# Redesigning a minibinder against dihydrofolate reductase

The starting design was an 80-residue, three-helix minibinder set against dihydrofolate reductase from Pirellulaceae.

Target sequence: MRKIIYFVTASLDGFIARPSGAIDWLIQAEGNEDFGFATFLESIDTVVQGRNTYEQVLTFGPYPYAEKKNFVFSRKLLQCQHAEVVRQGVSDFVRWIHSRPGKDVWLVGGGQLAASFLHVGAIDEIKVFVQPILLGEGLPIVAHIGRDTRLKVKYSHTFGQGLVQIDYDVLR

Starting design: MSLEERRRRMREELREAKREMLEAFIAHGAILMFKMGGHLLAYHDSMLKKAGDDPVMRRQVDEFKEEVLEGVREYLREHQ

Predicted complex (target, then binder):
Amino acid sequence: MRKIIYFVTASLDGFIARPSGAIDWLIQAEGNEDFGFATFLESIDTVVQGRNTYEQVLTFGPYPYAEKKNFVFSRKLLQCQHAEVVRQGVSDFVRWIHSRPGKDVWLVGGGQLAASFLHVGAIDEIKVFVQPILLGEGLPIVAHIGRDTRLKVKYSHTFGQGLVQIDYDVLR
Amino acid sequence: MSLEERRRRMREELREAKREMLEAFIAHGAILMFKMGGHLLAYHDSMLKKAGDDPVMRRQVDEFKEEVLEGVREYLREHQ
Repeated sequence: MRKIIYFVTASLDGFIARPSGAIDWLIQAEGNEDFGFATFLESIDTVVQGRNTYEQVLTFGPYPYAEKKNFVFSRKLLQCQHAEVVRQGVSDFVRWIHSRPGKDVWLVGGGQLAASFLHVGAIDEIKVFVQPILLGEGLPIVAHIGRDTRLKVKYSHTFGQGLVQIDYDVLR
Repeated sequence: MSLEERRRRMREELREAKREMLEAFIAHGAILMFKMGGHLLAYHDSMLKKAGDDPVMRRQVDEFKEEVLEGVREYLREHQ
């Protein structure tokens, strides 16, 4: 079964960005360290983003996921240059994904979209890279959903500069 | 399309991509390599797939990656 994976970085206190959306606080990678990202990219064939995340990615240079199937969730956008716009609910999209063969699905973010996927039980794994910083405020890694979700640790690893990877299975 | 034409188009595309990435780095003011590294790696992977098995185009893609990294290091030396 195809997995939907939230592969994300966050502050220790659970934020993915400053309230403004800024990510100036992320550590720099040293040497050739890629935090397993290249292997993860090969394991997925589909990229799913919220509108704000998609727009932020466009500010980093040419669109990097053109060889994948790309979806952007937005009720307002009519179309996107690099992605199919999904205007329907997450449940319908997840049923569609599960009805088709393929590799795993990368849920890029943001926290609102992650909450929507979590609400319908659609996230199978969370791979979080915890930055060694307390931001005190920001955009949460998962927006409010009004209930707890239990997680089971699969793997953890400490990199240089205090970055900690934690991989979780999401329990139903 | 001929192999020589594909190679020329690859070179032009990579030149524009390098300009866009370095301009983005400057515009965002020293965005940390964690996100820029991931963006560069994903784009590099996409372009290697586009290059296929052609060794000349694959070298162009690898050189592009090295040039972007050097440009970022140079900017950081000058501003930090």

Helix 1 lay along target Thr59, Phe60 and Pro62, and the following loop ran beside target residues 24 to 28. On helix 2, Phe34 sat among largely hydrophobic target side chains, His39, Ala42 and Tyr43 gathered around target Pro64, and Lys49 formed a salt bridge with target Glu42. All structures here were modeled, so every effect on binding is a prediction, not a measurement.

## 1. Binder Gly37

Changing glycine 37 to phenylalanine was expected to hurt. This helix 2 glycine had no stable target contact, and the mutant could not be placed reliably. Perhaps there was no room for a ring.

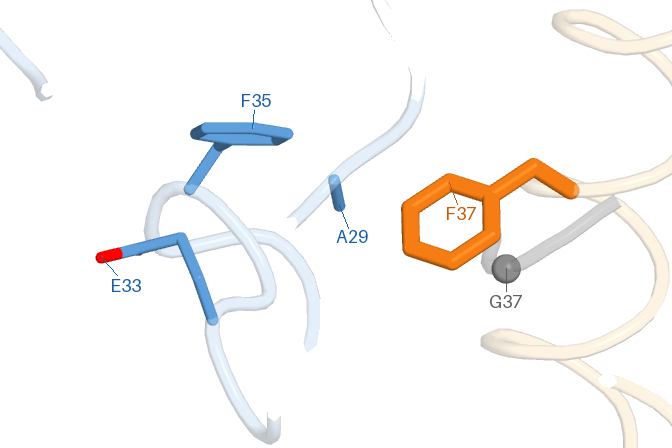
Glycine 37 (gray) to phenylalanine (orange), with target Ala29, Glu33 and Phe35 (blue). These views use one predicted model apiece and draw its polar contacts as dashes; the discussion ignores those that don't recur across predictions.

## 2. Binder Leu32

Leucine 32 to valine left predicted binding about the same and was not kept. The loop leucine lay against target residues 24 to 28, whereas the shorter valine only grazed target Ile23, suggesting that this packing was dispensable.

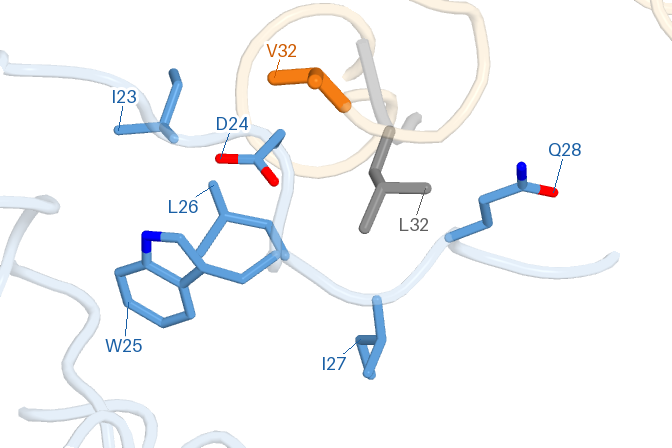
Leucine 32 to valine, with target Ile23 through Gln28.

## 3. Binder Glu20 and Ala42

Glutamate 20 to glycine, paired with alanine 42 to leucine, was expected to give a weaker binder. Glu20 had touched target Pro62, and Ala42 target Pro64 and Tyr65; the mutant's placement was uncertain. Glycine may have loosened helix 1, or leucine crowded the helix 2 interface.

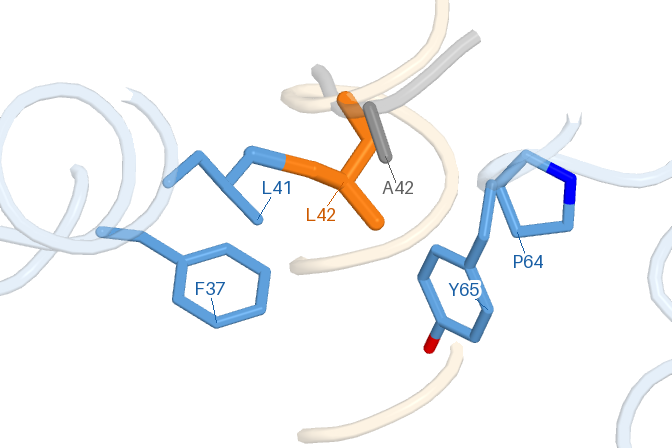
Alanine 42 to leucine, with target Phe37, Leu41, Pro64 and Tyr65.

## 4. Binder Ala17

Alanine 17 to methionine was expected to hurt. The helix 1 alanine only brushed target Pro62, and no dependable arrangement emerged with methionine, possibly because the longer side chain did not fit.

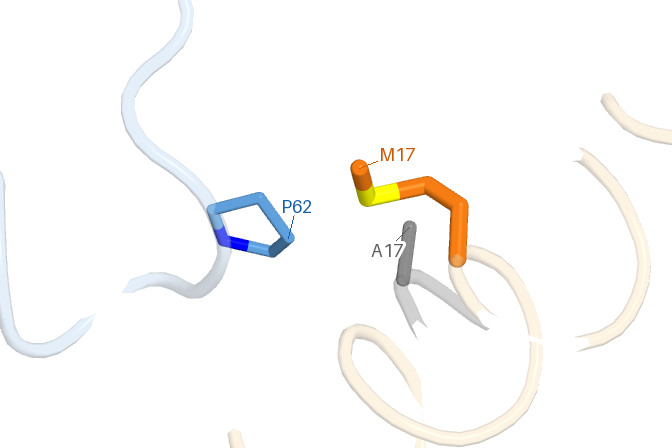
Alanine 17 to methionine, with target Pro62.

## 5. Binder Tyr43

The tyrosine 43 to arginine mutant was expected to be a weaker binder, leaving the starting design as the running best. Tyr43 had rested on target Pro62 and Pro64, while the mutant's position was unclear. Aromatic rings stack well on proline, and flexible, charged arginine was probably a poor substitute.

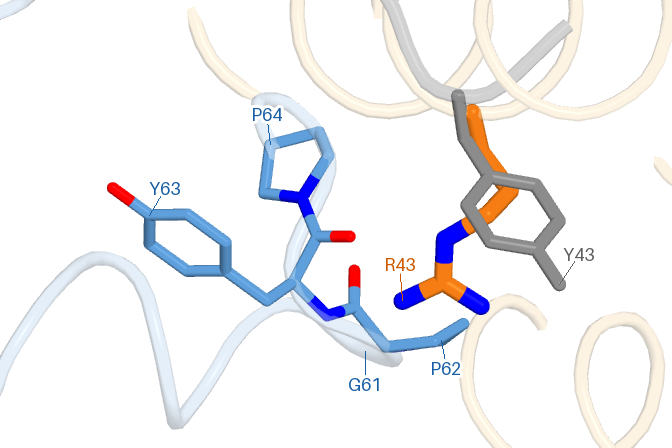
Tyrosine 43 to arginine, overlaid on the earlier design's pose, with target Gly61 through Pro64.

## 6. Binder Leu76

Leucine 76 to arginine was expected to help, and this mutant became the running best. From helix 3, leucine had scarcely reached target Gln28, but the longer, polar arginine hydrogen-bonded to it. That bond apparently outweighed the loss of packing between binder His28 and target Thr59.

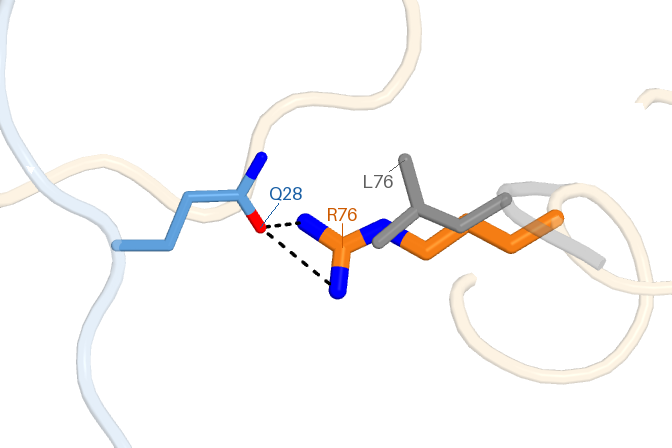
Leucine 76 to arginine, with target Gln28.

## 7. Binder Glu20 and Phe34

Together, glutamate 20 to alanine and phenylalanine 34 to methionine were expected to hurt. Glu20 had contacted target Pro62. Phe34 had nestled among target Thr9, Leu26, Phe35, Phe129 and Leu163, sharing a backbone hydrogen bond with target Ile27. The mutant yielded no trustworthy complex. Losing the ring was a plausible cause, although neither change was tested alone.

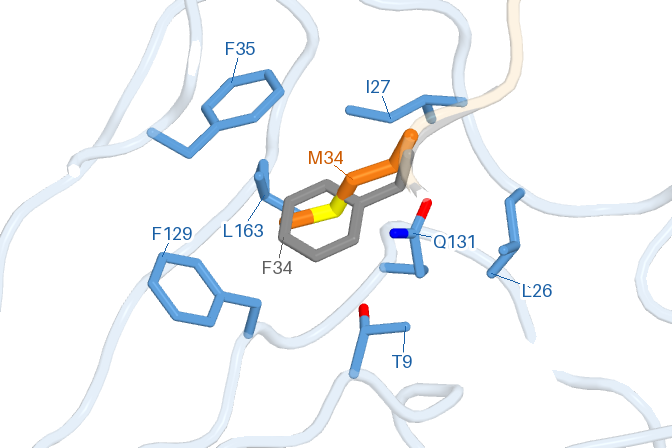
Phenylalanine 34 to methionine, with target residues including Thr9, Phe35, Phe129 and Leu163.

## 8. Binder Ile31

With isoleucine 31 changed to arginine, the design was expected to be a far stronger binder and became the running best. The loop isoleucine had skimmed target Asp24 and Gln28. Arginine settled against Gln28, and binder Leu32 gained contact with target Ala29. These modest gains hardly explained so large an effect, though positive charge may have suited this acidic target loop.

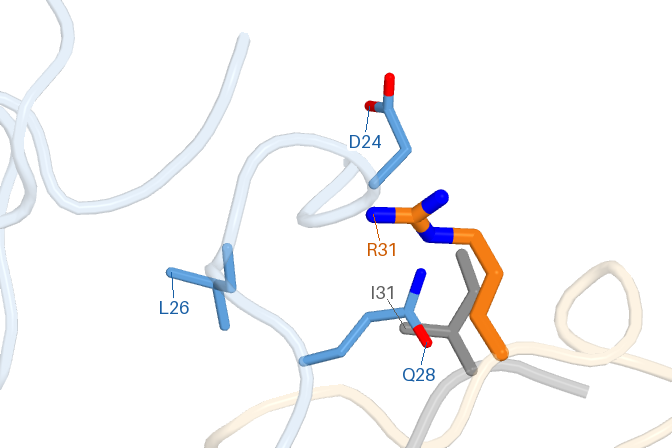
Isoleucine 31 to arginine, with target Asp24, Leu26 and Gln28.

## 9. Binder Glu20

Glutamate 20 to arginine was expected to hurt greatly and was dropped. Both side chains leaned on target Pro62, while binder Leu32 lost its packing against target Ala29. The contacts did not account for the size of the setback.

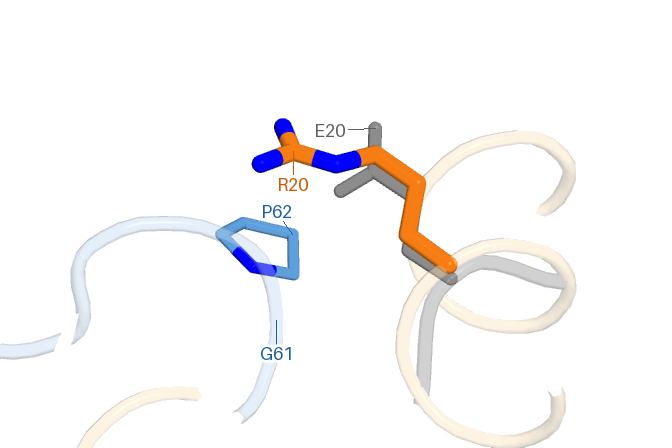
Glutamate 20 to arginine, with target Gly61 and Pro62.

## 10. Binder Met33

Methionine 33 to tryptophan was expected to make little difference, so methionine stayed. This loop position traded contact with target Ile23 for Ala29. Meanwhile, binder Leu32 lost its packing and backbone hydrogen bond with Ala29, and binder Phe34 its backbone bond with target Ile27, perhaps offsetting any benefit from the ring.

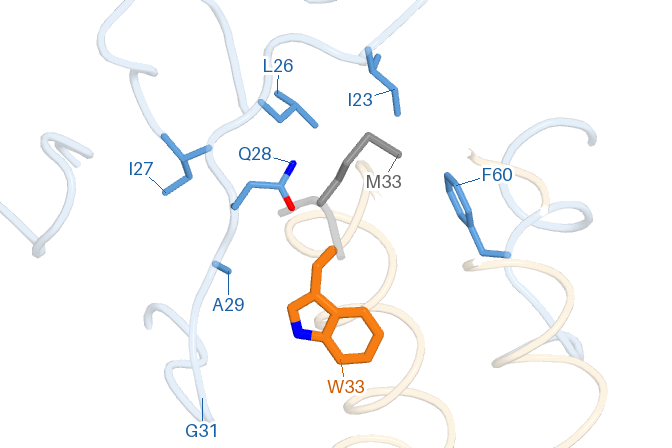
Methionine 33 to tryptophan, with target residues including Ile23, Ile27 and Ala29.

## 11. Binder Asp45

Aspartate 45 to tyrosine was expected to help and was carried forward. On helix 2, aspartate had touched target Leu41 while holding a negative charge near target Glu42. Tyrosine kept the Leu41 contact, reached target Glu67 and hydrogen-bonded to Glu42, plausibly turning repulsion into attraction. Among other shifts, binder Ser46 gained a hydrogen bond to Glu67, and binder Lys49 no longer sat near the like-charged target Lys68.

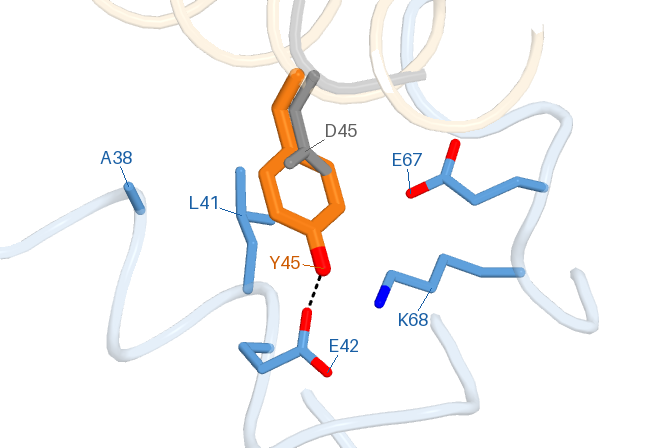
Aspartate 45 to tyrosine, with target Ala38, Leu41, Glu42, Glu67 and Lys68.

## 12. Binder Lys65

Lysine 65 to tyrosine was expected to be neutral and was set aside. The helix 3 lysine had no lasting target contact. Tyrosine hydrogen-bonded to the backbone of target Gly31, but binder Ser46 lost its bond to target Glu67, possibly an even trade.

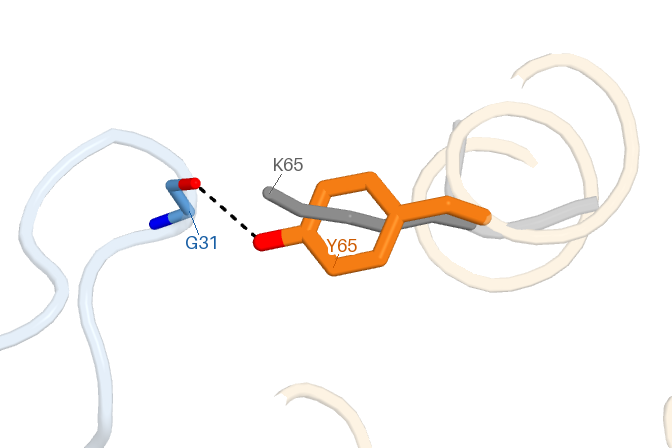
Lysine 65 to tyrosine, with target Gly31.

## 13. Binder Met21 and Met33

Combining methionine 21 to tyrosine with methionine 33 to asparagine was expected to give a stronger binder, and both entered the running best. On helix 1, Met21 had touched only target Pro62, whereas the broad tyrosine ring also covered Phe60 and Gly61. Position 33 moved from target Ile23 and Asp24 to Leu26. Binder His39 switched its hydrogen bond from the backbone of target Pro62 to that of Val57. Neither change could be credited separately.

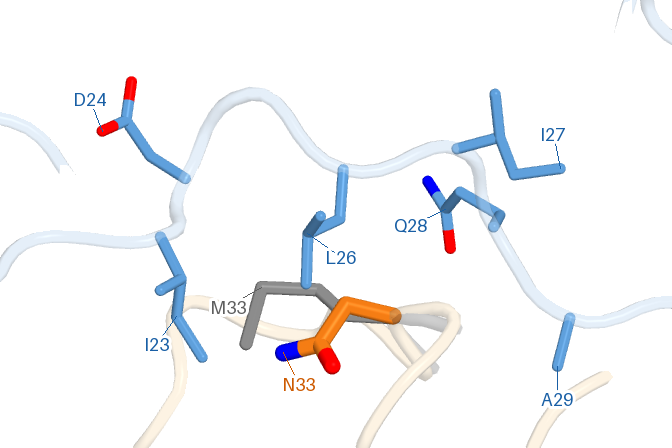
Methionine 33 to asparagine, with target residues including Ile23, Asp24 and Leu26.

## 14. Binder Glu20

Little effect was expected from glutamate 20 to isoleucine, which was not retained. Isoleucine preserved the contact with target Pro62 and added Gly61, but extra hydrophobic surface here seemed to offer little.

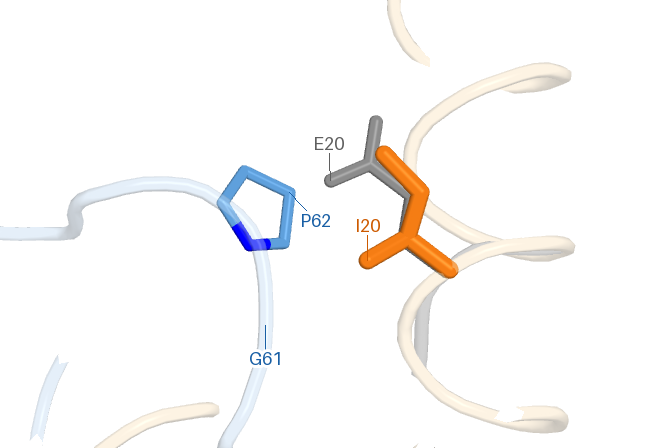
Glutamate 20 to isoleucine, with target Gly61 and Pro62.

## 15. Binder Glu20 and Gly38

Glutamate 20 to arginine, with glycine 38 to serine, left expected binding similar, and neither was kept. Position 20 still met target Pro62, and position 38, on helix 2, still only grazed target Phe37. Arg20 alone had been expected to hurt greatly in mutant 9. Serine or the intervening changes may have compensated, but the contacts did not show how.

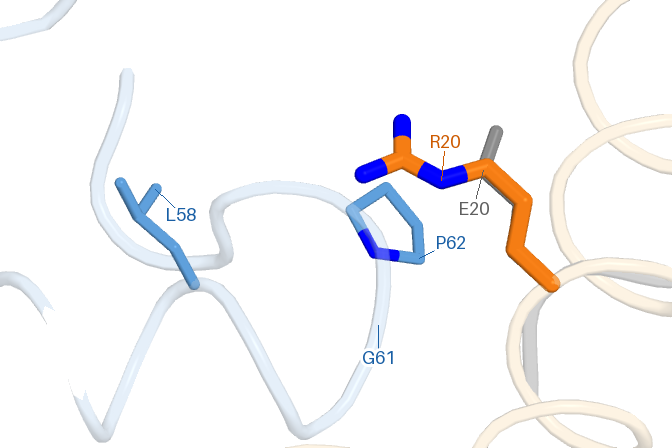
Glutamate 20 to arginine, with target Leu58, Gly61 and Pro62.

## 16. Binder Leu41

Leucine 41 to arginine was expected neither to help nor to hurt, so leucine remained on helix 2. Arginine kept the contact with target Asp34 and hydrogen-bonded to the backbones of target Gly31 and Glu33. Losses between binder Tyr45 and target Ala38, and binder Ser46 and target Glu67, may have canceled the gain.

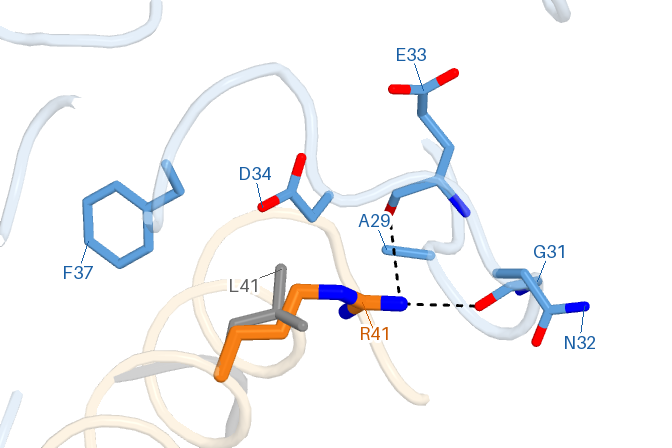
Leucine 41 to arginine, with target residues including Gly31, Glu33 and Asp34.

## 17. Binder Leu32

The leucine 32 to tryptophan mutant was expected to bind about as well as the running best and did not replace it. Both residues hydrogen-bonded through their backbones to target Gln28 and Ala29, and tryptophan extended the packing from Ala29 to Glu30. As with valine, side-chain size appeared to matter little.

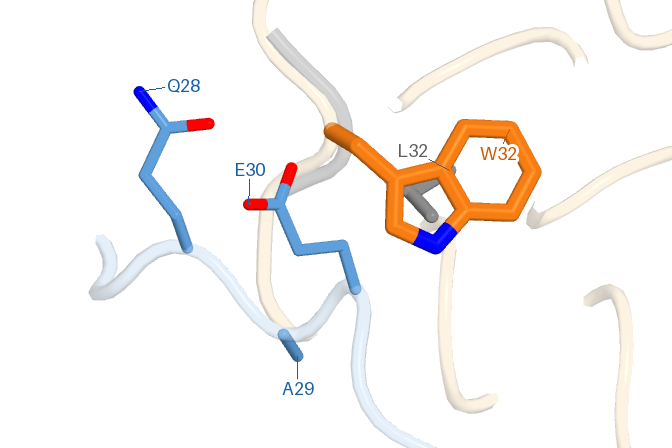
Leucine 32 to tryptophan, with target Gln28, Ala29 and Glu30.

## What this target wants from a binder

The best design overall was mutant 13, carrying Tyr21, Arg31, Asn33, Tyr45 and Arg76. It had a confidently modeled interface and was expected to be a far stronger binder than the start.

Final design: MSLEERRRRMREELREAKREYLEAFIAHGARLNFKMGGHLLAYHYSMLKKAGDDPVMRRQVDEFKEEVLEGVREYRREHQ

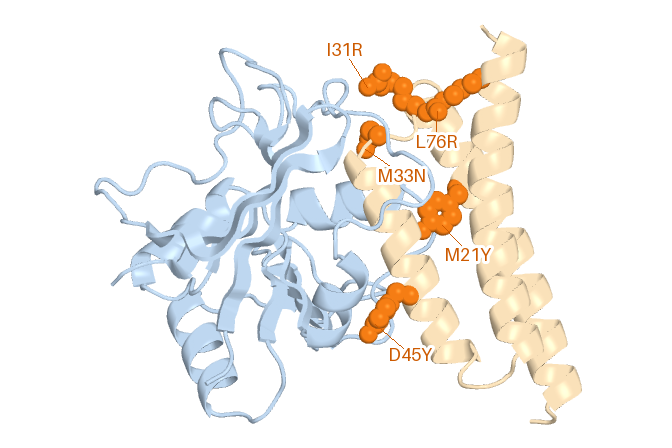
The final complex, with the target pale blue, the binder pale orange and the changed side chains as orange spheres.

The predictions favored an interface built on binder helix 2: aromatic Phe34 against the target's hydrophobic cluster, and His39, small Ala42 and aromatic Tyr43 around target Pro64. Beside target Glu42, they preferred a neutral hydrogen-bond donor, tyrosine, at binder position 45. They also favored long, positive arginines at binder positions 31 and 76, both reaching target Gln28, and aromatic Tyr21 with polar Asn33 as a pair. Binder position 32 tolerated both smaller and larger hydrophobic residues.

On the binder, the predictions argued against bulk at 17 and 37, arginine at 43 and aspartate at 45. Arginine at 20 was risky, depending on the surrounding sequence, while Met34 and Leu42 were suspect only as parts of double changes.